Mutating a minibinder against a CENP-V/GFA domain-containing protein

The target is a CENP-V/GFA domain-containing protein, or possibly one domain of it. The binding site spans strands and loops, with exposed hydrophobic side chains among polar and charged ones. The binder is a 68-residue minibinder with two helices. All structures and binding changes here are computational predictions, not experimental observations.

Target sequence: MIYTASCLCNGVQLSINAELNPIMVCHCKQCQKAQGAAFAAITQVQKTDLNIVQGENLLQAYFASPNKKRVFCKTCGSPIWSERLDKPEVVRLRVGLINEEISMPVISHAFVNSQVKWYPICDDARQYPNGVENP

Starting binder: GPPSSSDDDDEDFYDDMPDALTNMIQEVKAELPGASPEEFRRAVVERARKIQDYFDARLAKRAAAASQ

Backbone model:
Amino acid sequence: MIYTASCLCNGVQLSINAELNPIMVCHCKQCQKAQGAAFAAITQVQKTDLNIVQGENLLQAYFASPNKKRVFCKTCGSPIWSERLDKPEVVRLRVGLINEEISMPVISHAFVNSQVKWYPICDDARQYPNGVENP
Amino acid sequence: GPPSSSDDDDEDFYDDMPDALTNMIQEVKAELPGASPEEFRRAVVERARKIQDYFDARLAKRAAAASQ
């Protein structure tokens, strides 16, 4: 076990048995609403490296589209992860739930066309107006 | 083309790039088995930027071809 993560009420507790991938930020409107914030900051975690130590029964899914679910704690409302239904092997974990210091930097900002005007990007990470598509 | 057929504008649009990034961690660990934490982080960031450059160049090439 290398990292732990927990929701606001501490009812959901996760462990991550791997190095963290770099942080990716999404400025899209869905992420703003889902986080109640300027953006979502995530790291991709393989499900085989993720263990639900406690609170599996507190996890609830909102199906944002036919191919997308957003998982949160039904007790405290903390957003926890999202996943694409046709790529079930990975989750996008919200980095704010990770209890240990994170040494990996932000490497990208997606949907900067939707960026809030009250909080500027101040790093040198790659910016994408919208998404990145597979060529 | 640039428009998503699903109109999905969330972090899942990184799906192909995140797969490459996942493989990147294992590759960097294999290439630098004795690296300090700072050396490892720097190598990971450098590799991530190379992956981004690759995908950005291919997207730009597709966009240019579509404008013809």
């Amino acid at each position: 076990m290398i990292y732990t993560a927990s929701c606001l009420c501490n009812g959901v507790q996760l462990s991550i048995n791997a190095e963290l991938n770099p942080i990716m930020v999404c400025h899209c409107k869905q992420c703003q609403k889902a986080q109640g914030a300027a953006f979502a900051a995530i790291t991709q975690v393989q499900k085989t490296d993720l263990n639900i130590v406690q609170g599996e029964n507190l996890l609830q899914a909102y199906f944002a589209s036919p191919n997308k679910k957003r998982v949160f704690c039904k007790t405290c409302g903390s957003p926890i992860w999202s996943e694409r239904l046709d790529k079930p092997e990975v989750v996008r974990l919200r980095v704010g739930l990770i209890n240990e210091e994170i040494s990996m930097p932000v490497i990208s900002h997606a949907f900067v066309n939707s960026q809030v005007k009250w909080y500027p990007i101040c790093d040198d990470a790659r910016q994408y107006p919208n998404g990145v598509e597979n060529p | 083309g640039p428009p998503s057929s699903s109109d999905d504008d969330d972090e899942d649009f990184y799906d192909d790039m995140p797969d490459a990034l996942t493989n990147m961690i294992q590759e960097v660990k294999a290439e630098l088995p004795g690296a300090s934490p700072e050396e490892f982080r720097r190598a990971v960031v450098e590799r991530a930027r190379k992956i981004q450059d690759y995908f950005d160049a291919r997207l730009a090439k597709r966009a240019a071809a579509a404008s013809q």

At the start, helix 1 of the binder lays L21 against target M24 and I107, while its aspartates pair with target K68, R84, K87 and R92. Helix 2 rests on target P22, M104, P105 and I107 and forms salt bridges with target D124 and R126. Mutations are always in the binder, and each round is built on and compared with the incumbent, the best design so far.

1. F13V/L59V is predicted to bind about as strongly as the incumbent. The smaller valines give up F13's contact with target V132 and L59's marginal one with target P135. The pose shifts and binder I25 reaches target N21, which may help offset the loss. The starting design stays.

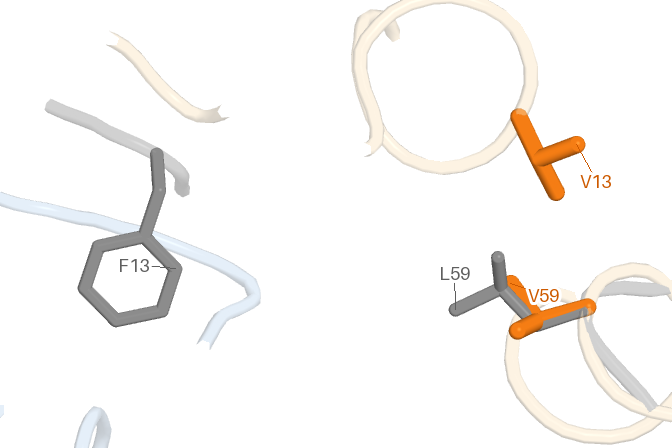
F13V/L59V with the old binder laid onto the new pose, old side chains gray and new ones orange; target residues, blue in close-ups, are too distant to be drawn here. Throughout, dashed lines are the polar contacts of just the one model drawn; the text follows the consensus of the predictions, so the two can differ.

2. Per the model, L21W enhances recognition of the target. Leucine touched target M24 and I107, whereas tryptophan keeps only M24, so its own contacts don't explain the gain. The larger ring may reseat the helices, since binder E11 gains a backbone hydrogen bond to target R92 and binder F55 meets target V132. L21W is carried forward.

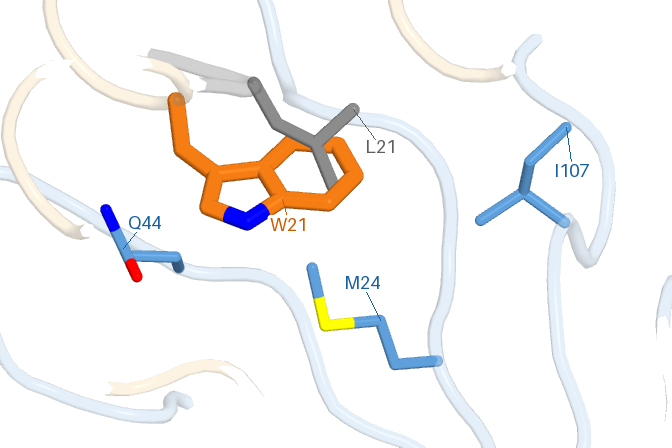
L21W beside target M24, Q44 and I107.

3. The model suggests that D15A/P18M greatly enhances recognition. P18 had no steady contact in the incumbent, but methionine nestles against target M24, I42, Q44 and R92 as the pose shifts. A15 gives up aspartate's salt bridges to target R84 and R92 while staying against target K87. A flexible nonpolar chain filling this patch plausibly outweighs the lost charge pairs, and removing proline may help the helix, though neither mutation is tested alone. Both are kept.

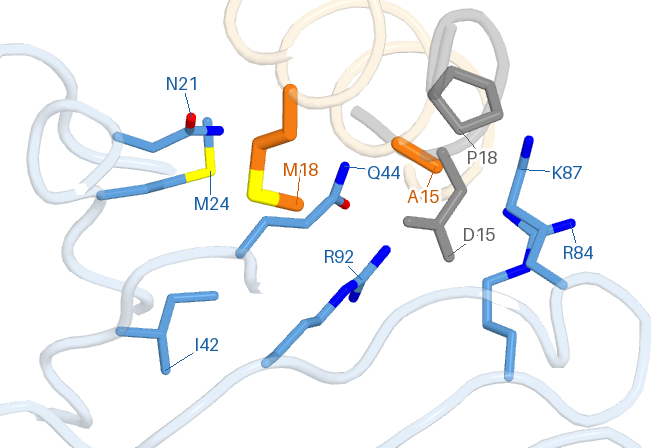
D15A/P18M with target M24, I42, Q44, R84, K87 and R92.

4. S5P/R41A behaves in the model as a binder roughly equivalent to the incumbent. Binder position 5, in a loop, has no steady contact either way. Alanine at 41 touches target S103 and M104 just as arginine did, suggesting that the long charged chain adds little. The variant is not adopted.

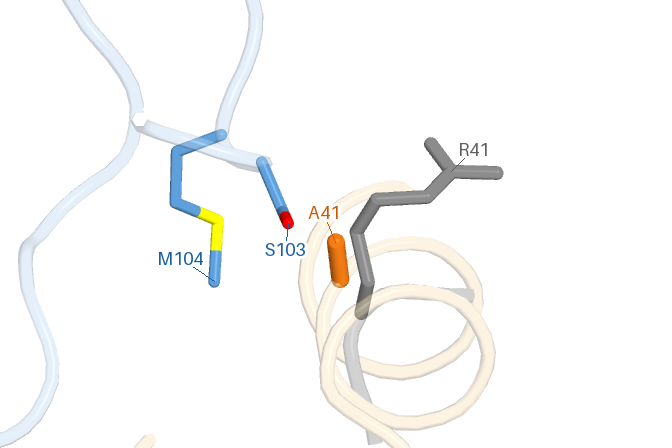
R41A next to target S103 and M104.

5. By the model's reckoning, S5P/D10M/I25T is a stronger binder than the incumbent. P5 now grazes target N130 and V132. M10 keeps aspartate's contacts with target F111 and N130, and is probably a better neighbour for an aromatic ring. T25 turns a packing contact with target N21 into a hydrogen bond, which suits that amide. The credit can't be divided, and all three go forward.

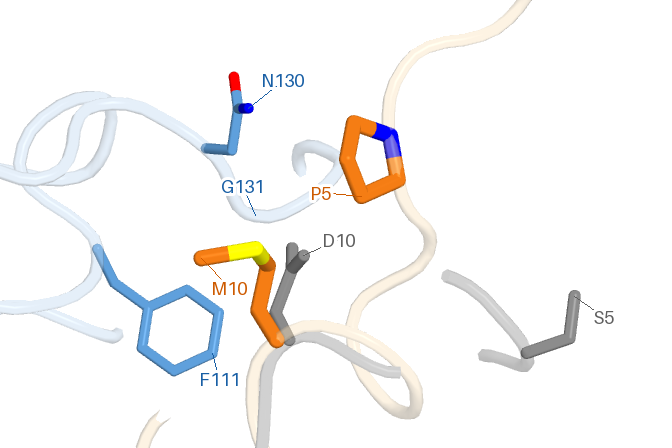
D10M and S5P with target F111, N130 and G131.

6. In predicted binding, M18D/V45L is a large step backward. D18 forms salt bridges with target R84 and R92 and a hydrogen bond with target Q44, but abandons target M24 and I42. The pose shifts, and binder E11 loses its bridge to target R92. L45 sits on target P105 as valine did, so the lost nonpolar packing at 18 is the likelier cause. The incumbent stays.

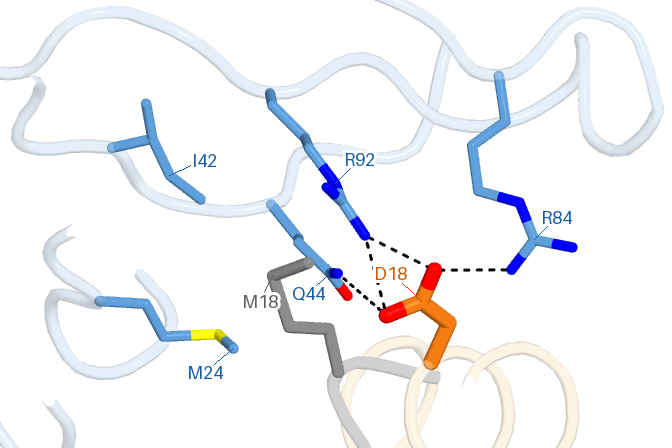
M18D among target M24, I42, Q44, R84 and R92.

7. A15L/A48R/R49K is predicted to bind less strongly than the incumbent. L15 adds target R92 to alanine's contacts, and R48 leans on target I107, which A48 only brushed and K49 now leaves. Backbone hydrogen bonds from binder E11 to target R84 and from binder M18 to target Q44 disappear, hinting that extra bulk disturbs the seating of helix 1. None of the three is kept.

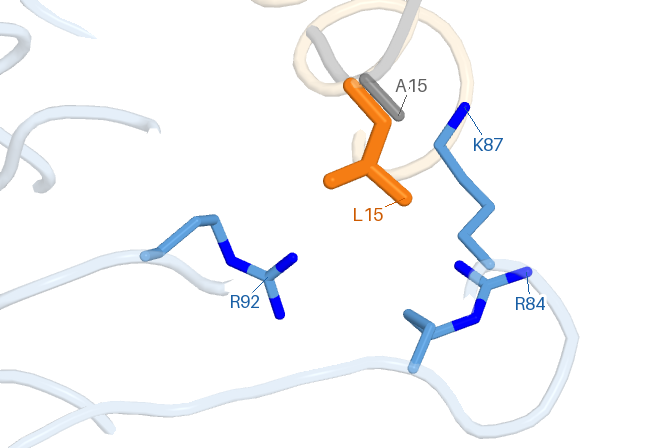
A15L with target R84, K87 and R92.

8. Per the model, M10T/F40Y/R49Y impairs recognition. T10 retains methionine's partners and adds a hydrogen bond to the backbone of target N130, while Y49 touches target I107 as arginine did. Y40 stays on target E19 but loses target M104, and binder K29 no longer lies against target E19. Those losses may matter, but the contacts don't single out a cause. The variant is dropped.

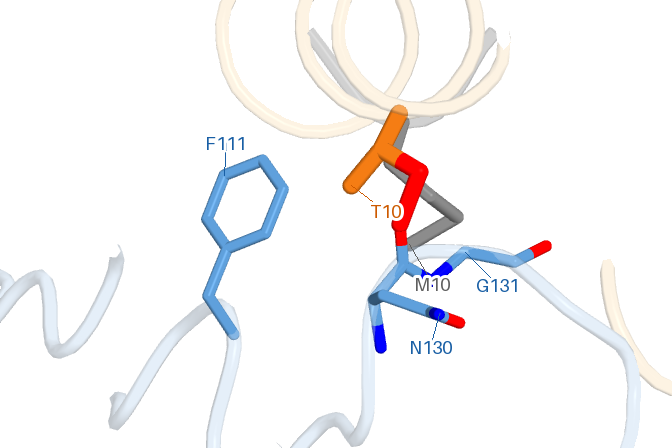
M10T beside target F111, N130 and G131.

9. The model suggests that E11I/K29Q/F40H severely hinders recognition. E11 had a salt bridge to target R92, a backbone hydrogen bond to target R84 and contact with target F111, none of which isoleucine keeps. Q29 loses lysine's bridge to target E19, and H40 only skims target M104. Charge pairing and nonpolar packing erode together, so any of the three could contribute. The incumbent stands.

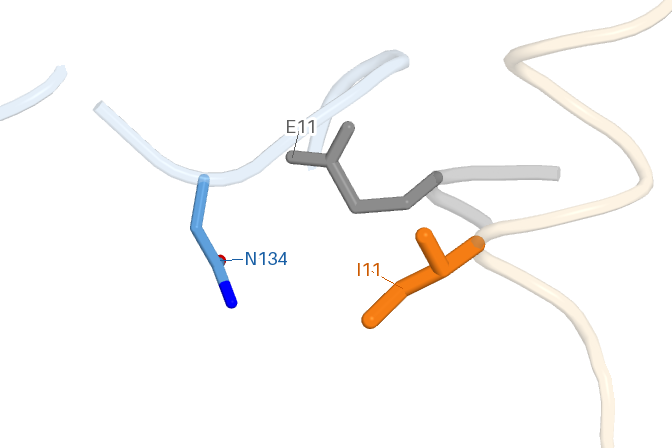
E11I with target N134, the old binder laid onto the new pose.

10. W21F/V44W behaves as a compromised binder in the model. F21 holds target P22 and I107 but loses tryptophan's contact with target M24. W44 adds target I107 to valine's contacts, and binder M18 loses its backbone hydrogen bond to target Q44. Shorter reach at 21 or crowding at 44 could be responsible. Neither mutation is kept.

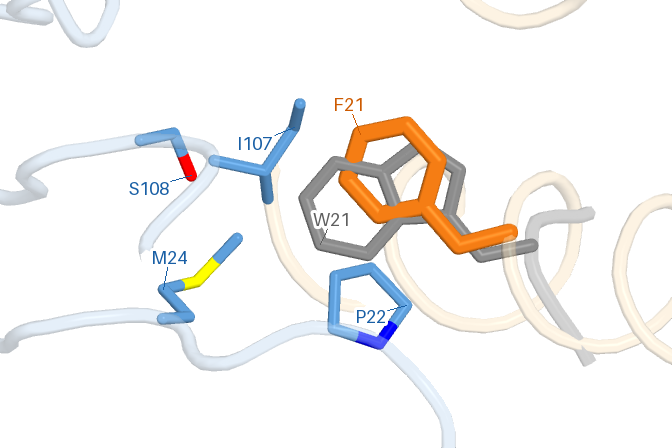
W21F with target P22, M24, I107 and S108.

11. By the model's reckoning, Q26T/K29I is about as good a binder as the incumbent. T26 loses glutamine's hydrogen bond to target Q46, and I29 still lies against target E19 without the salt bridge. These polar links seem dispensable, perhaps because water competes for them. The incumbent is unchanged.

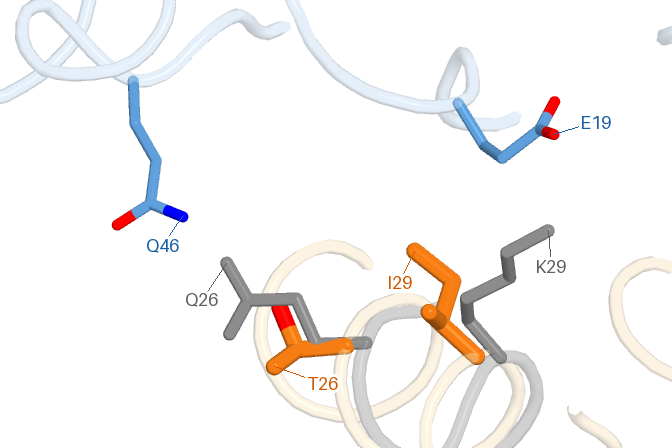
Q26T/K29I near target E19 and Q46.

12. In predicted binding, D12E/D16N is an improvement over the incumbent. The aspartates formed salt bridges with target R84 and K87 respectively, which their replacements hardly reach, so local contacts don't explain the result. The benefit may arise elsewhere: binder D7 gains packing and a backbone hydrogen bond with target E133, despite their like charges. Both mutations are carried forward.

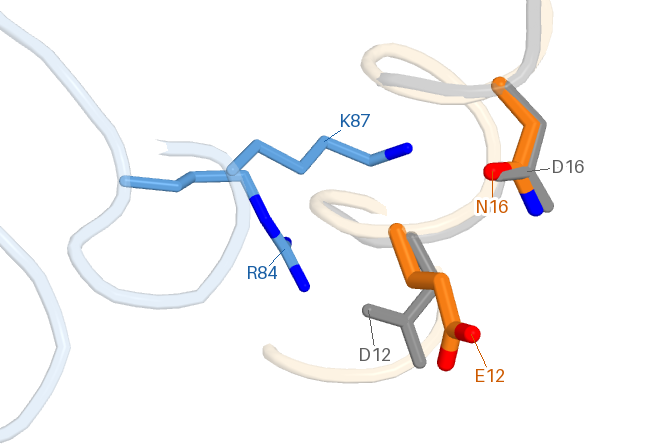
D12E/D16N with target R84 and K87.

13. M18V/R49V/Q52R is predicted to bind far less strongly than the incumbent. The model can't place this variant reliably, so only the old contacts offer clues. Valine probably can't span M18's patch around target M24 and I42. Q52 hydrogen-bonded to the backbone of target I107 and lay against target R126, which might repel an arginine. Binder R49 had only marginal contacts. The variant is discarded.

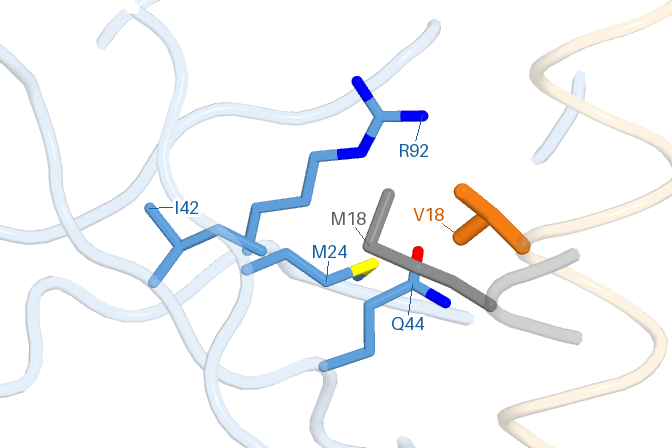
M18V with target M24, I42, Q44 and R92.

14. Per the model, Y14L/M18Q/Q52W badly impairs recognition. Again no trustworthy pose emerges. Y14 lay against target M24, A110, F111 and Y128 and hydrogen-bonded to the backbone of target F111 and P129, and leucine has neither its ring nor its hydroxyl. Q18 brings an amide to a partly nonpolar patch, while W52 replaces an amide that bonded to the target backbone. Each could hurt, and none is kept.

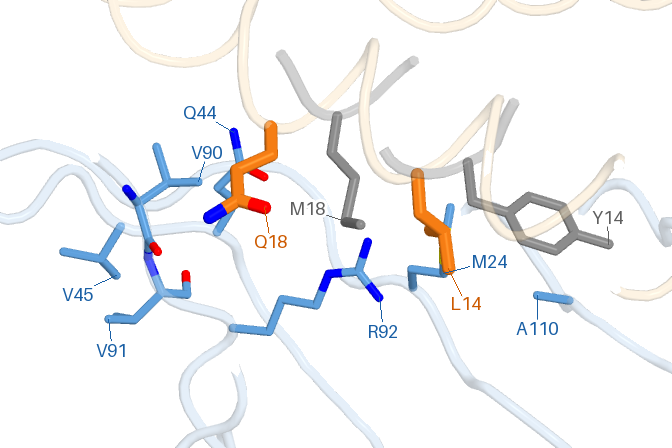
Y14L and M18Q laid onto the earlier design's pose, with target M24, Q44, R92 and A110 among the residues drawn.

15. The model suggests that Y14D/R49S greatly hinders recognition. D14 loses all of tyrosine's contacts and merely grazes target R92. The pose shifts, and binder S4 and P5 let go of target V132. S49 gains hydrogen bonding to target R126, which arginine only brushed, so losing the tyrosine is the likelier problem. The incumbent remains.

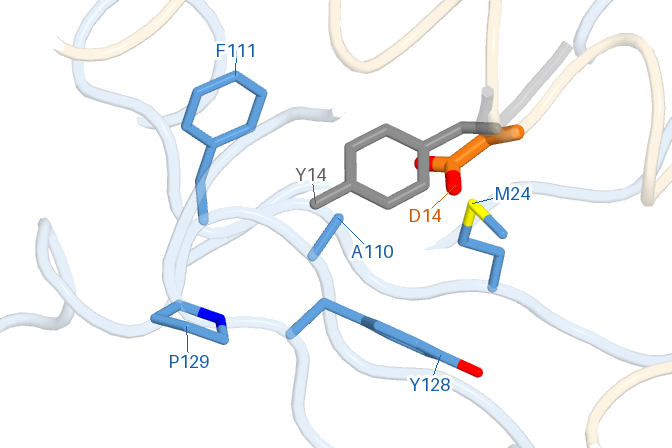
Y14D with target M24, A110, F111, Y128 and P129.

16. A15W/M18T/Q52T behaves in the model as a severely compromised binder. W15 extends alanine's contacts to target E83, V90 and R92. However, T18 keeps target M24 and Q44 without reaching target I42 or R92, and T52 loses the hydrogen bond to the backbone of target I107. The added surface at 15 apparently can't compensate, and may itself crowd the site. The variant is not adopted.

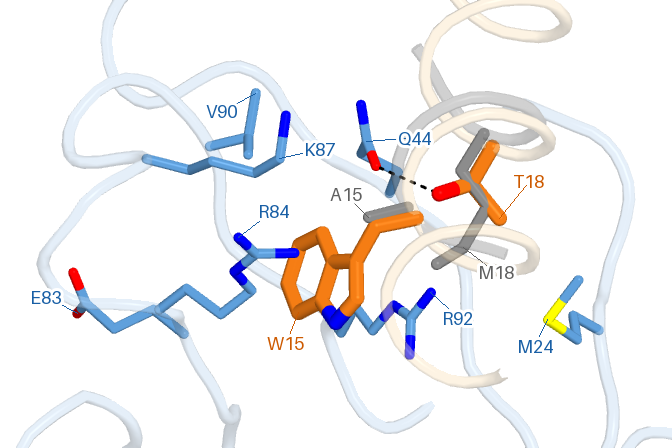
A15W and M18T with target M24, Q44, E83, R84, K87, V90 and R92.

The best design overall comes from round 12. It carries S5P/D10M/D12E/D15A/D16N/P18M/L21W/I25T, has a confidently modelled interface, and is predicted to bind far better than the start.

Final binder: GPPSPSDDDMEEFYANMMDAWTNMTQEVKAELPGASPEEFRRAVVERARKIQDYFDARLAKRAAAASQ

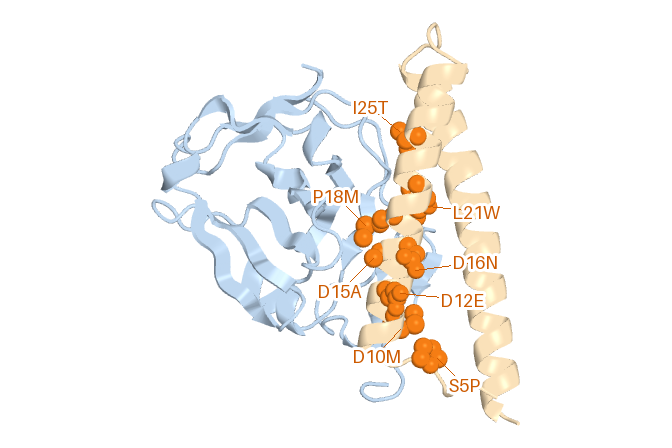
The final complex, with the target pale blue, the binder pale orange and side chains that differ from the start as orange spheres.

So what does this target want? The predictions favor large nonpolar or aromatic side chains on binder helix 1, gathered around target M24. Tyrosine at 14 both packs and bonds to the target backbone, methionine at 18 reaches target I42, and tryptophan at 21 covers target P22 and I107. Only L21W is tested alone, so the other preferences are inferred from combined mutations.

Around that core, they favor a binder with methionine at 10 against target F111, glutamate at 11 paired with target R84 and R92, a small alanine at 15, and threonine at 25 bonding to target N21. On helix 2, the favored design keeps nonpolar F40 and V44 on target M104 and Q52 on the backbone of target I107. Binder D53 and D56 pair with target R126, though neither is ever varied.

The predictions argue against short or polar replacements at binder position 18, removing the ring at 14, and probably adding bulk at 15. They also argue against trading core packing for salt bridges, since several such bridges can go with no net predicted loss.